The nanobody covered a patch on a LuxR family transcriptional regulator from an unclassified Bradyrhizobium, where helix faces met exposed loops and hydrophobic side chains lay among polar ones. Every structure and effect on binding described here was computed, and none was measured.

Target sequence: MYASGQVARVEVERAVTAPASLRVLVIDDDESVGAAIKVFLARRRCRTELASGAYAGIQALGLSDFDIVLVDLFMTGMSGLDAIAYIRQRSAVPIIAMSGFRLRSSLEPIDYLGTAMQRGASSCIRKPFSSRQLIEAIDLSLGSGVHSGVSLR

Starting nanobody: QVQLVESGGGLVQAGGSLRLSCAASRRIDDGYTIAWFRQAPGKEREFVAKIIIPLDFPTYGDSVKGRFTISRDNAEYLVYLQMDSLKPEDTAVYYCAALDPRSYYFDLDDFHYWGQGTQVTVSS

Predicted starting complex, target first:
């Protein structure tokens, strides 16, 4: 039983095999979404850190290594598309782009997820998503480099 | 409220260069994005380049990538657009714009502060 002390670390649920803890960064300015993801991933042997916007997330990446980054595309200040491009120029870390549900009242039809892939995302997921959909997206992103200790089926 | 003033426009021959400047009426706080747009007669406004402050992170529209460079001068609240290898198709009014850091950014309508524009004319 490990408690790493205080901030941003969560003891994850034990996996089926001899697992290494998966370090996950979630960049999303919606605190309720970040909290839900953290709960989902705690049950799957992940240590999840939340960043409440692109700048906080980029700062966290400069301070620690992560196995995967989840980036919301629709944030204030700096868009997730710009954050993905910035991160990819500096790191090969797998990035999952998260798209929110959005009414297109003033925007042209834009393939936000396709654009995220062009900017360096490893995979995409649409909100709202289930815990299973999130795990599948993580597995896909890690599966091209396969991290068997945390993969779920 | 921020006011933006463009300068440096003019007439130039194809293959030439110009540098545009965007001056802000006051300090641009952390989190602002400054962008250049252009509009040719009868056409929609087109994204040219932007720089995300304080990351000093530029991005470019496809039509200008490799020919234009956006930069800033930290001491003077100035943003520059260096335009090289100019083509007649680059002829337009160029606008400087600023994105409020509290706004989502995926649309031209997200930019709340706009300059008056400066004319760039590239002769063949």
């Amino acid at each position: 039983m490990y408690a790493s002390g205080q901030v941003a670390r969560v003891e994850v649920e034990r996996a089926v095999t001899a697992p290494a803890s998966l370090r996950v960064l979630v960049i999303d300015d919606d605190e309720s979404v970040g909290a839900a993801i953290k709960v989902f991933l705690a049950r799957r042997r992940c240590r999840t850190e939340l960043a409440s916007g692109a700048y906080a997330g980029i700062q966290a990446l400069g301070l620690s290594d992560f196995d995967i980054v989840l980036v919301d595309l629709f944030m204030t200040g700096m868009s997730g598309l710009d954050a993905i491009a910035y991160i990819r120029q500096r790191s090969a870390v797998p990035i999952i782009a998260m798209s929110g549900f959005r009414l297109r009242s003033s925007l042209e039809p834009i393939d936000y997820l396709g654009t995220a892939m062009q900017r360096g995302a490893s995979s995409c997921i649409r909100k709202p998503f289930s815990s299973r959909q999130l795990i599948e997206a993580i597995d896909l992103s890690l599966g091209s480099g396969v991290h068997s200790g945390v993969s779920l089926r | 409220q921020v006011q933006l003033v463009e300068s440096g426009g003019g007439l130039v021959q194809a293959g030439g260069s110009l540098r545009l400047s965007c001056a802000a009426s006051r300090r641009i706080d952390d989190g602002y994005t400054i962008a250049w747009f252009r509009q040719a007669p009868g056409k929609e406004r087109e994204f040219v380049a932007k720089i995300i402050i304080p990351l000093d992170f530029p991005t470019y529209g496809d039509s200008v990538k490799g020919r234009f460079t956006i930069s800033r001068d930290n001491a003077e609240y100035l943003v520059y657009l260096q335009m090289d290898s100019l083509k007649p198709e680059d002829t337009a009014v160029y606008y400087c714009a600023a994105l409020d850091p509290r706004s989502y950014y995926f649309d031209l309508d997200d930019f709340h502060y706009w300059g008056q524009g400066t004319q760039v004319t590239v002769s063949s």

Numbering runs sequentially along each chain and follows no antibody scheme. At the start, the binder's CDR2 lay against the helical part of the site, around target Y55, D82 and Y86, and also touched target M78. CDR3 ran along the target loop from F74 to G77. Each trial was compared with the parent, meaning the best design up to that point.

Trial 1 made K50G/Y105L. Binder K50, in CDR2, formed a salt bridge with target D82, while Y105, in CDR3, only grazed target M75, S79 and D82. Predicted affinity decreased, and the variant could not be placed reliably. Glycine cannot pair with a carboxylate, so losing the salt bridge was a plausible cause, although the leucine may have contributed.

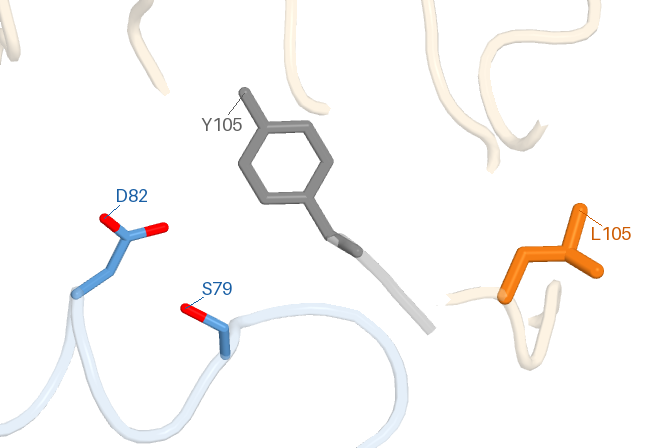
Y105L laid onto the parent's pose near target S79 and D82, with the old side chain gray, the new one orange and target residues blue. Dashes in these pictures mark polar contacts in a single prediction; the description keeps to bonds found in a majority of the models.

Trial 2 replaced two aromatic residues with F57I/F106I. Binder F57, in CDR2, rested on target A85, Y86 and Q89, and F106, in CDR3, on target L73, F74, L81 and Y112. The pair was expected to reduce affinity, and its binding mode was uncertain. Isoleucine is hydrophobic too, but probably covered less surface than a flat ring.

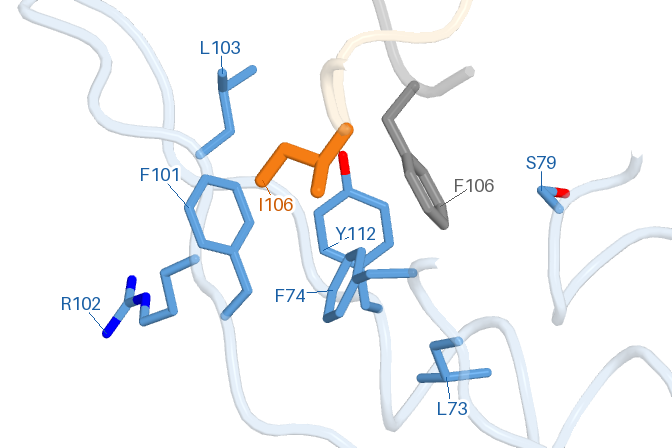
F106I among target L73, F74, F101 and Y112.

Trial 3, F57L/F106V, altered the same two rings and their packing. This variant was expected to be a weaker binder, again without a dependable pose. The two results suggested that at least one site needed more than a smaller aliphatic group, without showing which.

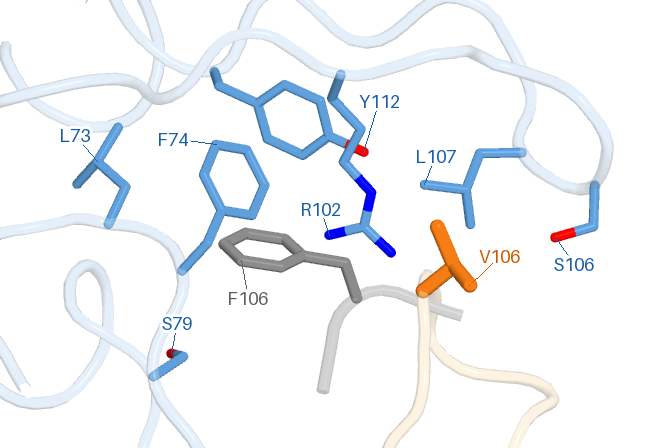
F106V superimposed on the parent's pose near target L73, F74 and Y112.

Trial 4 tested G31R/L99Y. Binder G31, in CDR1, brushed target Y55 and G77, and L99, in CDR3, barely reached target G77. Predicted affinity decreased, with no trustworthy placement of the binder. Both changes added bulk near the same target loop, but their effects could not be separated.

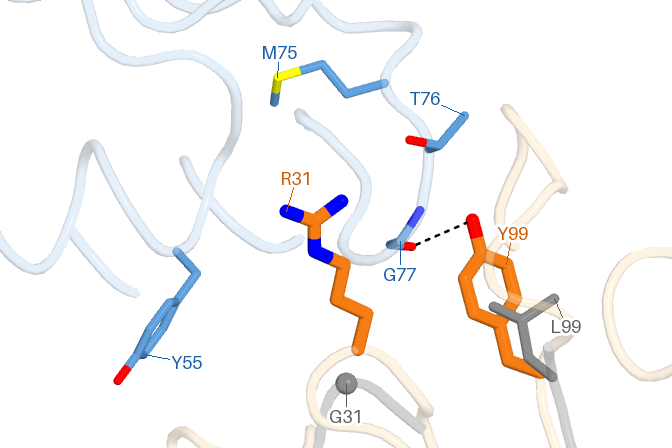
G31R and L99Y with target Y55, M75, T76 and G77.

Trial 5 combined the same CDR1 change with another in CDR3, G31R/P101E. Binder P101 made a main-chain hydrogen bond with the backbone of target G77. The variant was expected to be a weaker binder, and its pose was unresolved. Glutamate could keep that bond in principle, but proline's rigidity may have helped hold the loop in position.

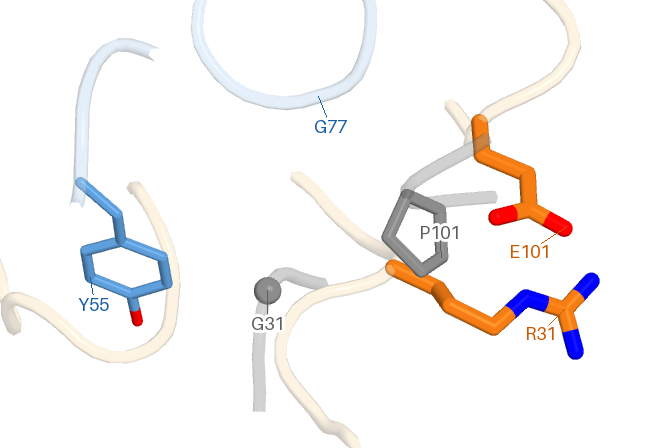
P101E and G31R near target Y55 and G77.

Trial 6 took G31R alone, replacing the glycine that skimmed target Y55 and G77. Predicted affinity increased. R31 touched target Y55 only lightly, and binder F106 lost its packing on target F74 and Y112, so the contacts did not explain the gain. The result pointed to L99Y and P101E as the likely liabilities in the previous two trials. G31R was carried forward.

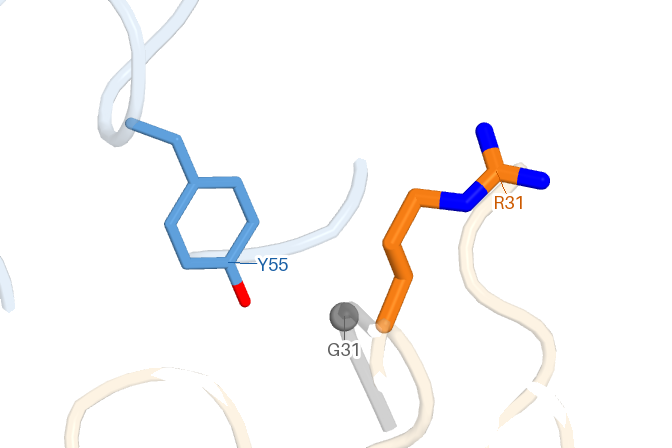
G31R beside target Y55.

Trial 7 made K50R/R102A. In the new parent, binder K50 formed salt bridges with both target D82 and E108, while binder R102, in CDR3, had only marginal contact with target T76. Predicted affinity decreased sharply, and no reliable pose emerged. Arginine kept the charge at 50, but its broader tip may have fitted poorly, or the alanine may have unsettled CDR3.

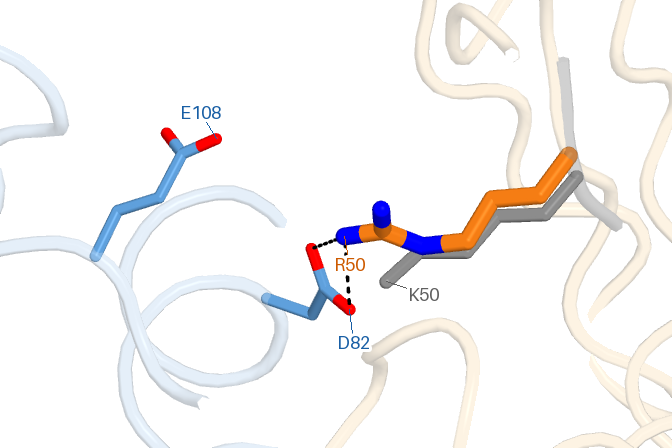
K50R with target D82 and E108.

Trial 8 tried Y105L by itself. Binder Y105 now hydrogen-bonded to the backbone of target R102 and lay against target L103 and R104. The modelled interface deteriorated. L105 touched target S79 instead, the pose shifted, and binder F57 lost contact with target D82. Leucine has neither ring nor hydroxyl and apparently could not keep hold of that target segment.

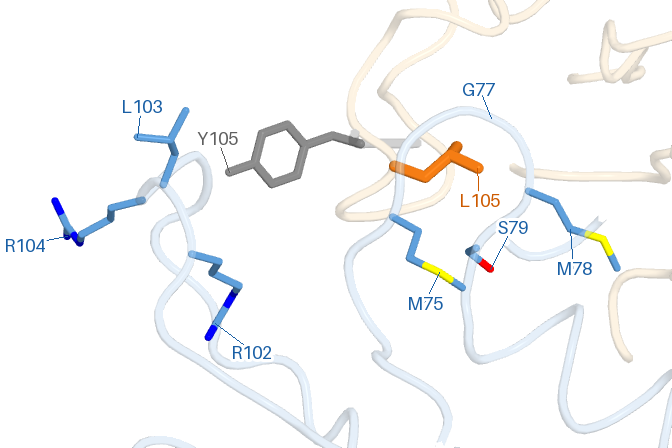
Y105L with target S79, R102, L103 and R104.

Trial 9 was P101Q/F106D. Binder P101 paired backbones with target G77, and F106 did the same with target L107 while also packing against it. The changes were expected to reduce affinity. In a shifted pose, Q101 kept the G77 bond and added one to target Y55, while the backbone of D106 bonded to target R102. Binder Y105 reached target S79, but Y104 left target M75 and F57 left target D82. The new polar contacts probably failed to repay the lost packing.

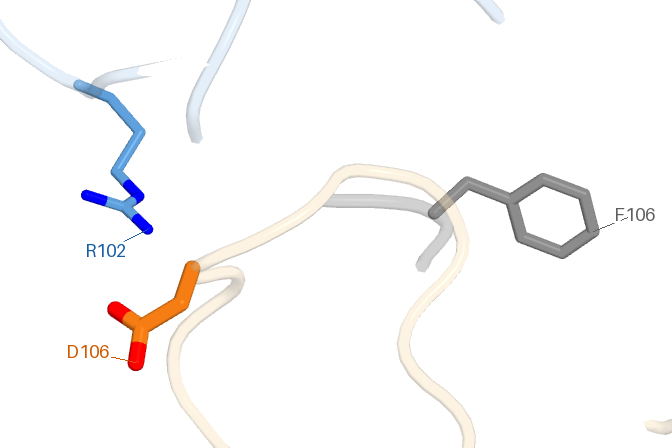
F106D near target R102, with the parent laid onto the variant's pose.

Trial 10 introduced T33H/Y105R. Binder T33, in CDR1, just reached target G77, and Y105 held target R102 to R104. The variant was expected to be a much weaker binder and could not be positioned with confidence. Histidine may have crowded the G77 loop, and an arginine at 105 may have been repelled by the two target arginines.

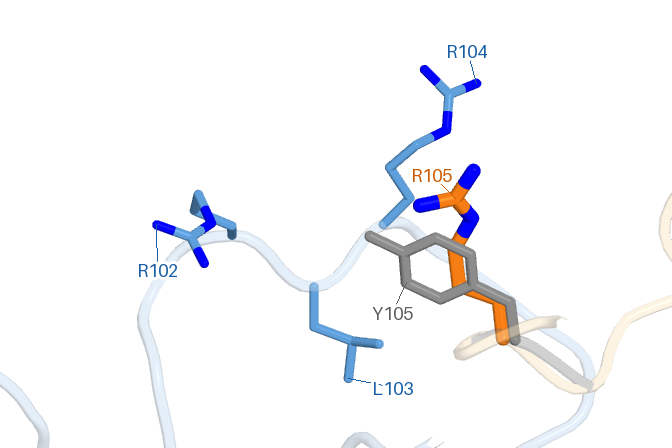
Y105R overlaid on the parent's pose beside target R102, L103 and R104.

Trial 11 made I52R/T59S in CDR2. Binder I52 sat against target Y55, M78 and D82, and T59 grazed target D82. Predicted affinity decreased steeply, leaving the pose in doubt. Despite the nearby aspartate, arginine may have been hard to accommodate against methionine and next to binder K50, though the serine's role was not isolated.

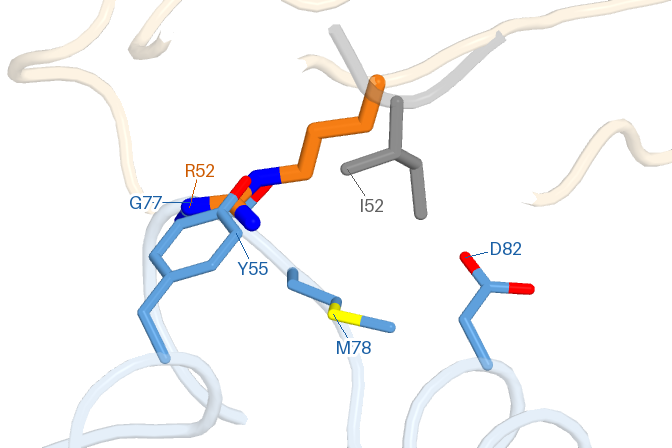
I52R placed on the parent's pose among target Y55, G77, M78 and D82.

Trial 12, Y105F, removed only the hydroxyl from the binder tyrosine that engaged target R102, L103 and R104. The modelled interface deteriorated. F105 packed against target F74, R102 and R104 without the hydrogen bond, and binder F57 lost target D82. With the ring facing this segment, the bond seemed to be worth more than the alternative packing.

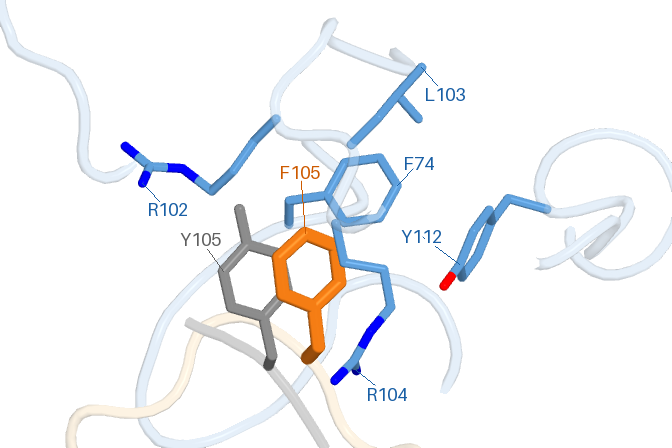
Y105F among target F74, R102, L103, R104 and Y112.

Trial 13 tested T33L, at the binder threonine that lightly touched target G77. Predicted affinity decreased greatly, and there was no credible pose. As a single change, it showed that a faint contact could still mark a sensitive position. Leucine, like histidine, was probably too large for the space beside the target backbone, and it could not hydrogen-bond.

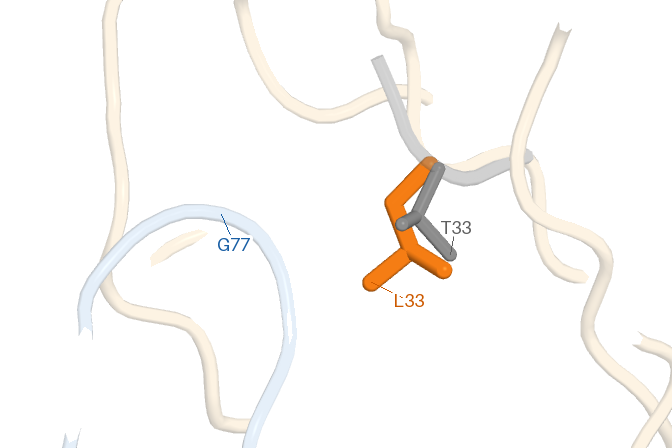
T33L superimposed on the parent's pose next to target G77.

Trial 14 paired T59I/Y105F. Binder T59 had a glancing contact with target D82, and Y105 had its bond to the target R102 backbone. The combination was expected to reduce affinity. I59 packed against target D82 as F57 lost that contact, and F105 lay on target F74, R102, L103 and R104. Nonpolar contact with an aspartate presumably offered little in exchange for the missing bond.

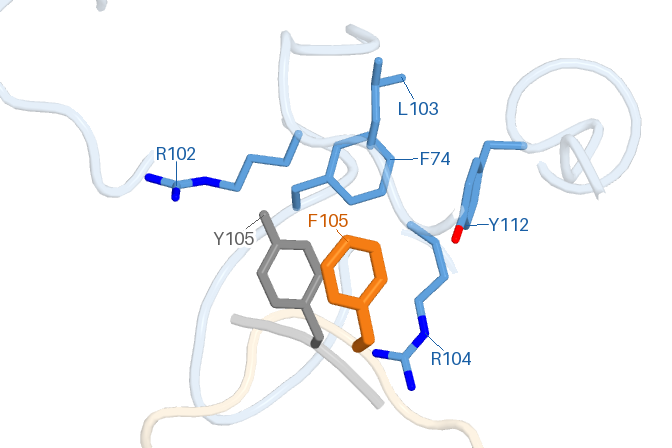
Y105F from trial 14 with target F74, R102, L103 and R104.

Trial 15 used L55M/Y105F. Binder L55, in CDR2, nestled against target Y55, M78 and Y86, while Y105 again held the target R102 segment. This design was expected to be a weaker binder. M55 kept all of leucine's partners, and F105 met target F74, R102 and R104. The outcome resembled Y105F alone, so it said little against methionine.

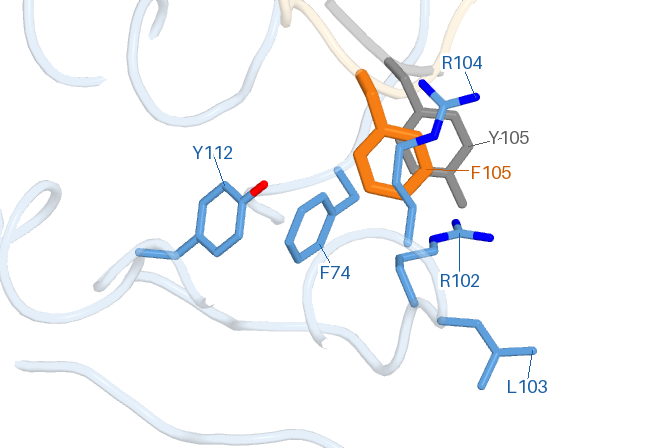
Y105F from trial 15 near target F74, R102, R104 and Y112.

Trial 16 made I52Y/P54L in CDR2. Binder I52 contacted target Y55, M78 and D82, and P54 leaned on target Y55. Predicted affinity increased substantially. Y52 packed against target M78 and D82 and hydrogen-bonded to D82, while L54 stayed on target Y55. Binder F57 gained target M78, and D107 gained target L107. Tyrosine plausibly suited this mixed spot by offering a ring to the methionine and a hydroxyl to the aspartate, but leucine may have shared the credit. Both changes were kept.

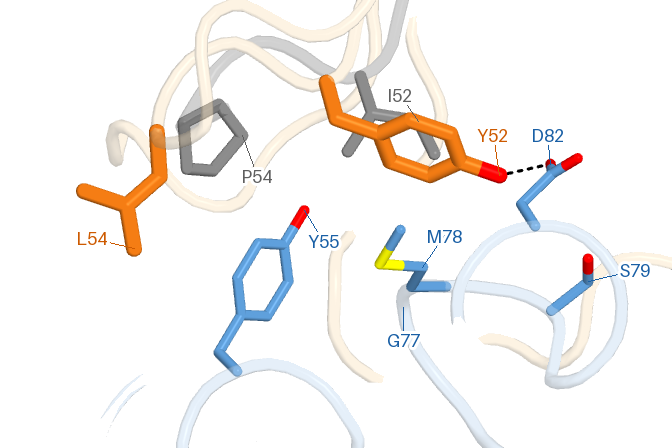
I52Y and P54L with target Y55, M78 and D82.

Trial 17 tested S103A/Y105F in CDR3. Binder S103 bonded backbone to backbone with target G77, and Y105, in this parent, merely brushed target M75. The pair was expected to enhance affinity. A103 preserved the G77 bond, and F105 packed on target L107, as did binder framework residue F37, while binder D107 lost that contact. Binder F106 gained packing and a hydrogen bond, through its own backbone, with target S105. Unlike in trial 12, the tyrosine had no bond to lose, which may have let a plain ring pay off, although alanine's share was unknown. Both changes entered the parent.

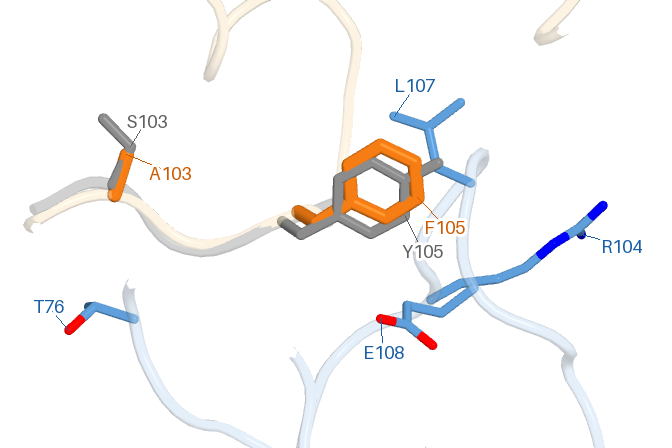
Y105F and S103A near target T76, R104, L107 and E108.

Trial 18 restored two starting residues with R31G/F105Y. Binder R31 by now packed against target Y55, and F105 against target L107. The modelled interface deteriorated markedly. G31 scarcely reached target Y55, Y105 moved to target S79, binder F37 lost target L107, and binder F106 lost its hold on target S105. Both the arginine's packing and the aromatic cluster around L107 probably mattered, in unknown proportions.

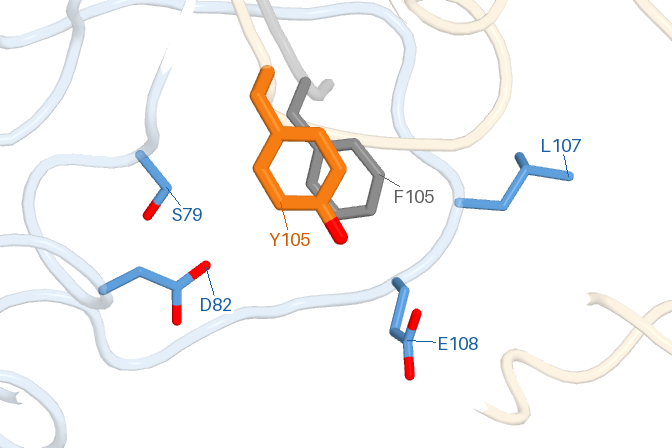
F105Y with target S79, D82, L107 and E108.

The best design was therefore the one from trial 17, carrying G31R/I52Y/P54L/S103A/Y105F. It was expected to be a much stronger binder than the start, and its interface was modelled with confidence.

Final sequence: QVQLVESGGGLVQAGGSLRLSCAASRRIDDRYTIAWFRQAPGKEREFVAKIYILLDFPTYGDSVKGRFTISRDNAEYLVYLQMDSLKPEDTAVYYCAALDPRAYFFDLDDFHYWGQGTQVTVSS

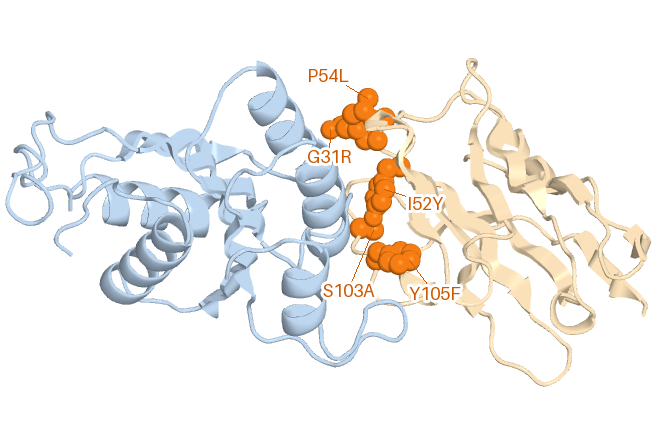
The final complex, with the target pale blue, the binder pale orange and side chains that differ from the start as orange spheres.

On the helical side, the predictions favored a hydrophobic CDR2 surface with well-placed polar groups. Binder K50 and Y52 served target D82 with a salt bridge and a hydrogen bond, while R31 and L54 covered target Y55. Binder L55 and the ring of F57 spread over target M78 and Y86, also reaching I58 and A85 respectively.

Along the target loops, they favored close backbone pairing backed by aromatic packing. Target G77 bonded to the main chain of binder P101 and A103 and to the small, polar T33, while binder Y104 covered target F74 to T76. Binder F37 and F105 packed on target L107, and binder F106 and D107 held target S105 to L107. Phenylalanine was preferred at 105 only after CDR2 had changed, and was never isolated there.

The clearest thing to avoid was a larger residue at binder position 33. On the weaker evidence of paired changes, the predictions also argued against replacing K50 or P101, enlarging L99, putting arginine at 52 or 105, and giving up the rings at 57 and 106.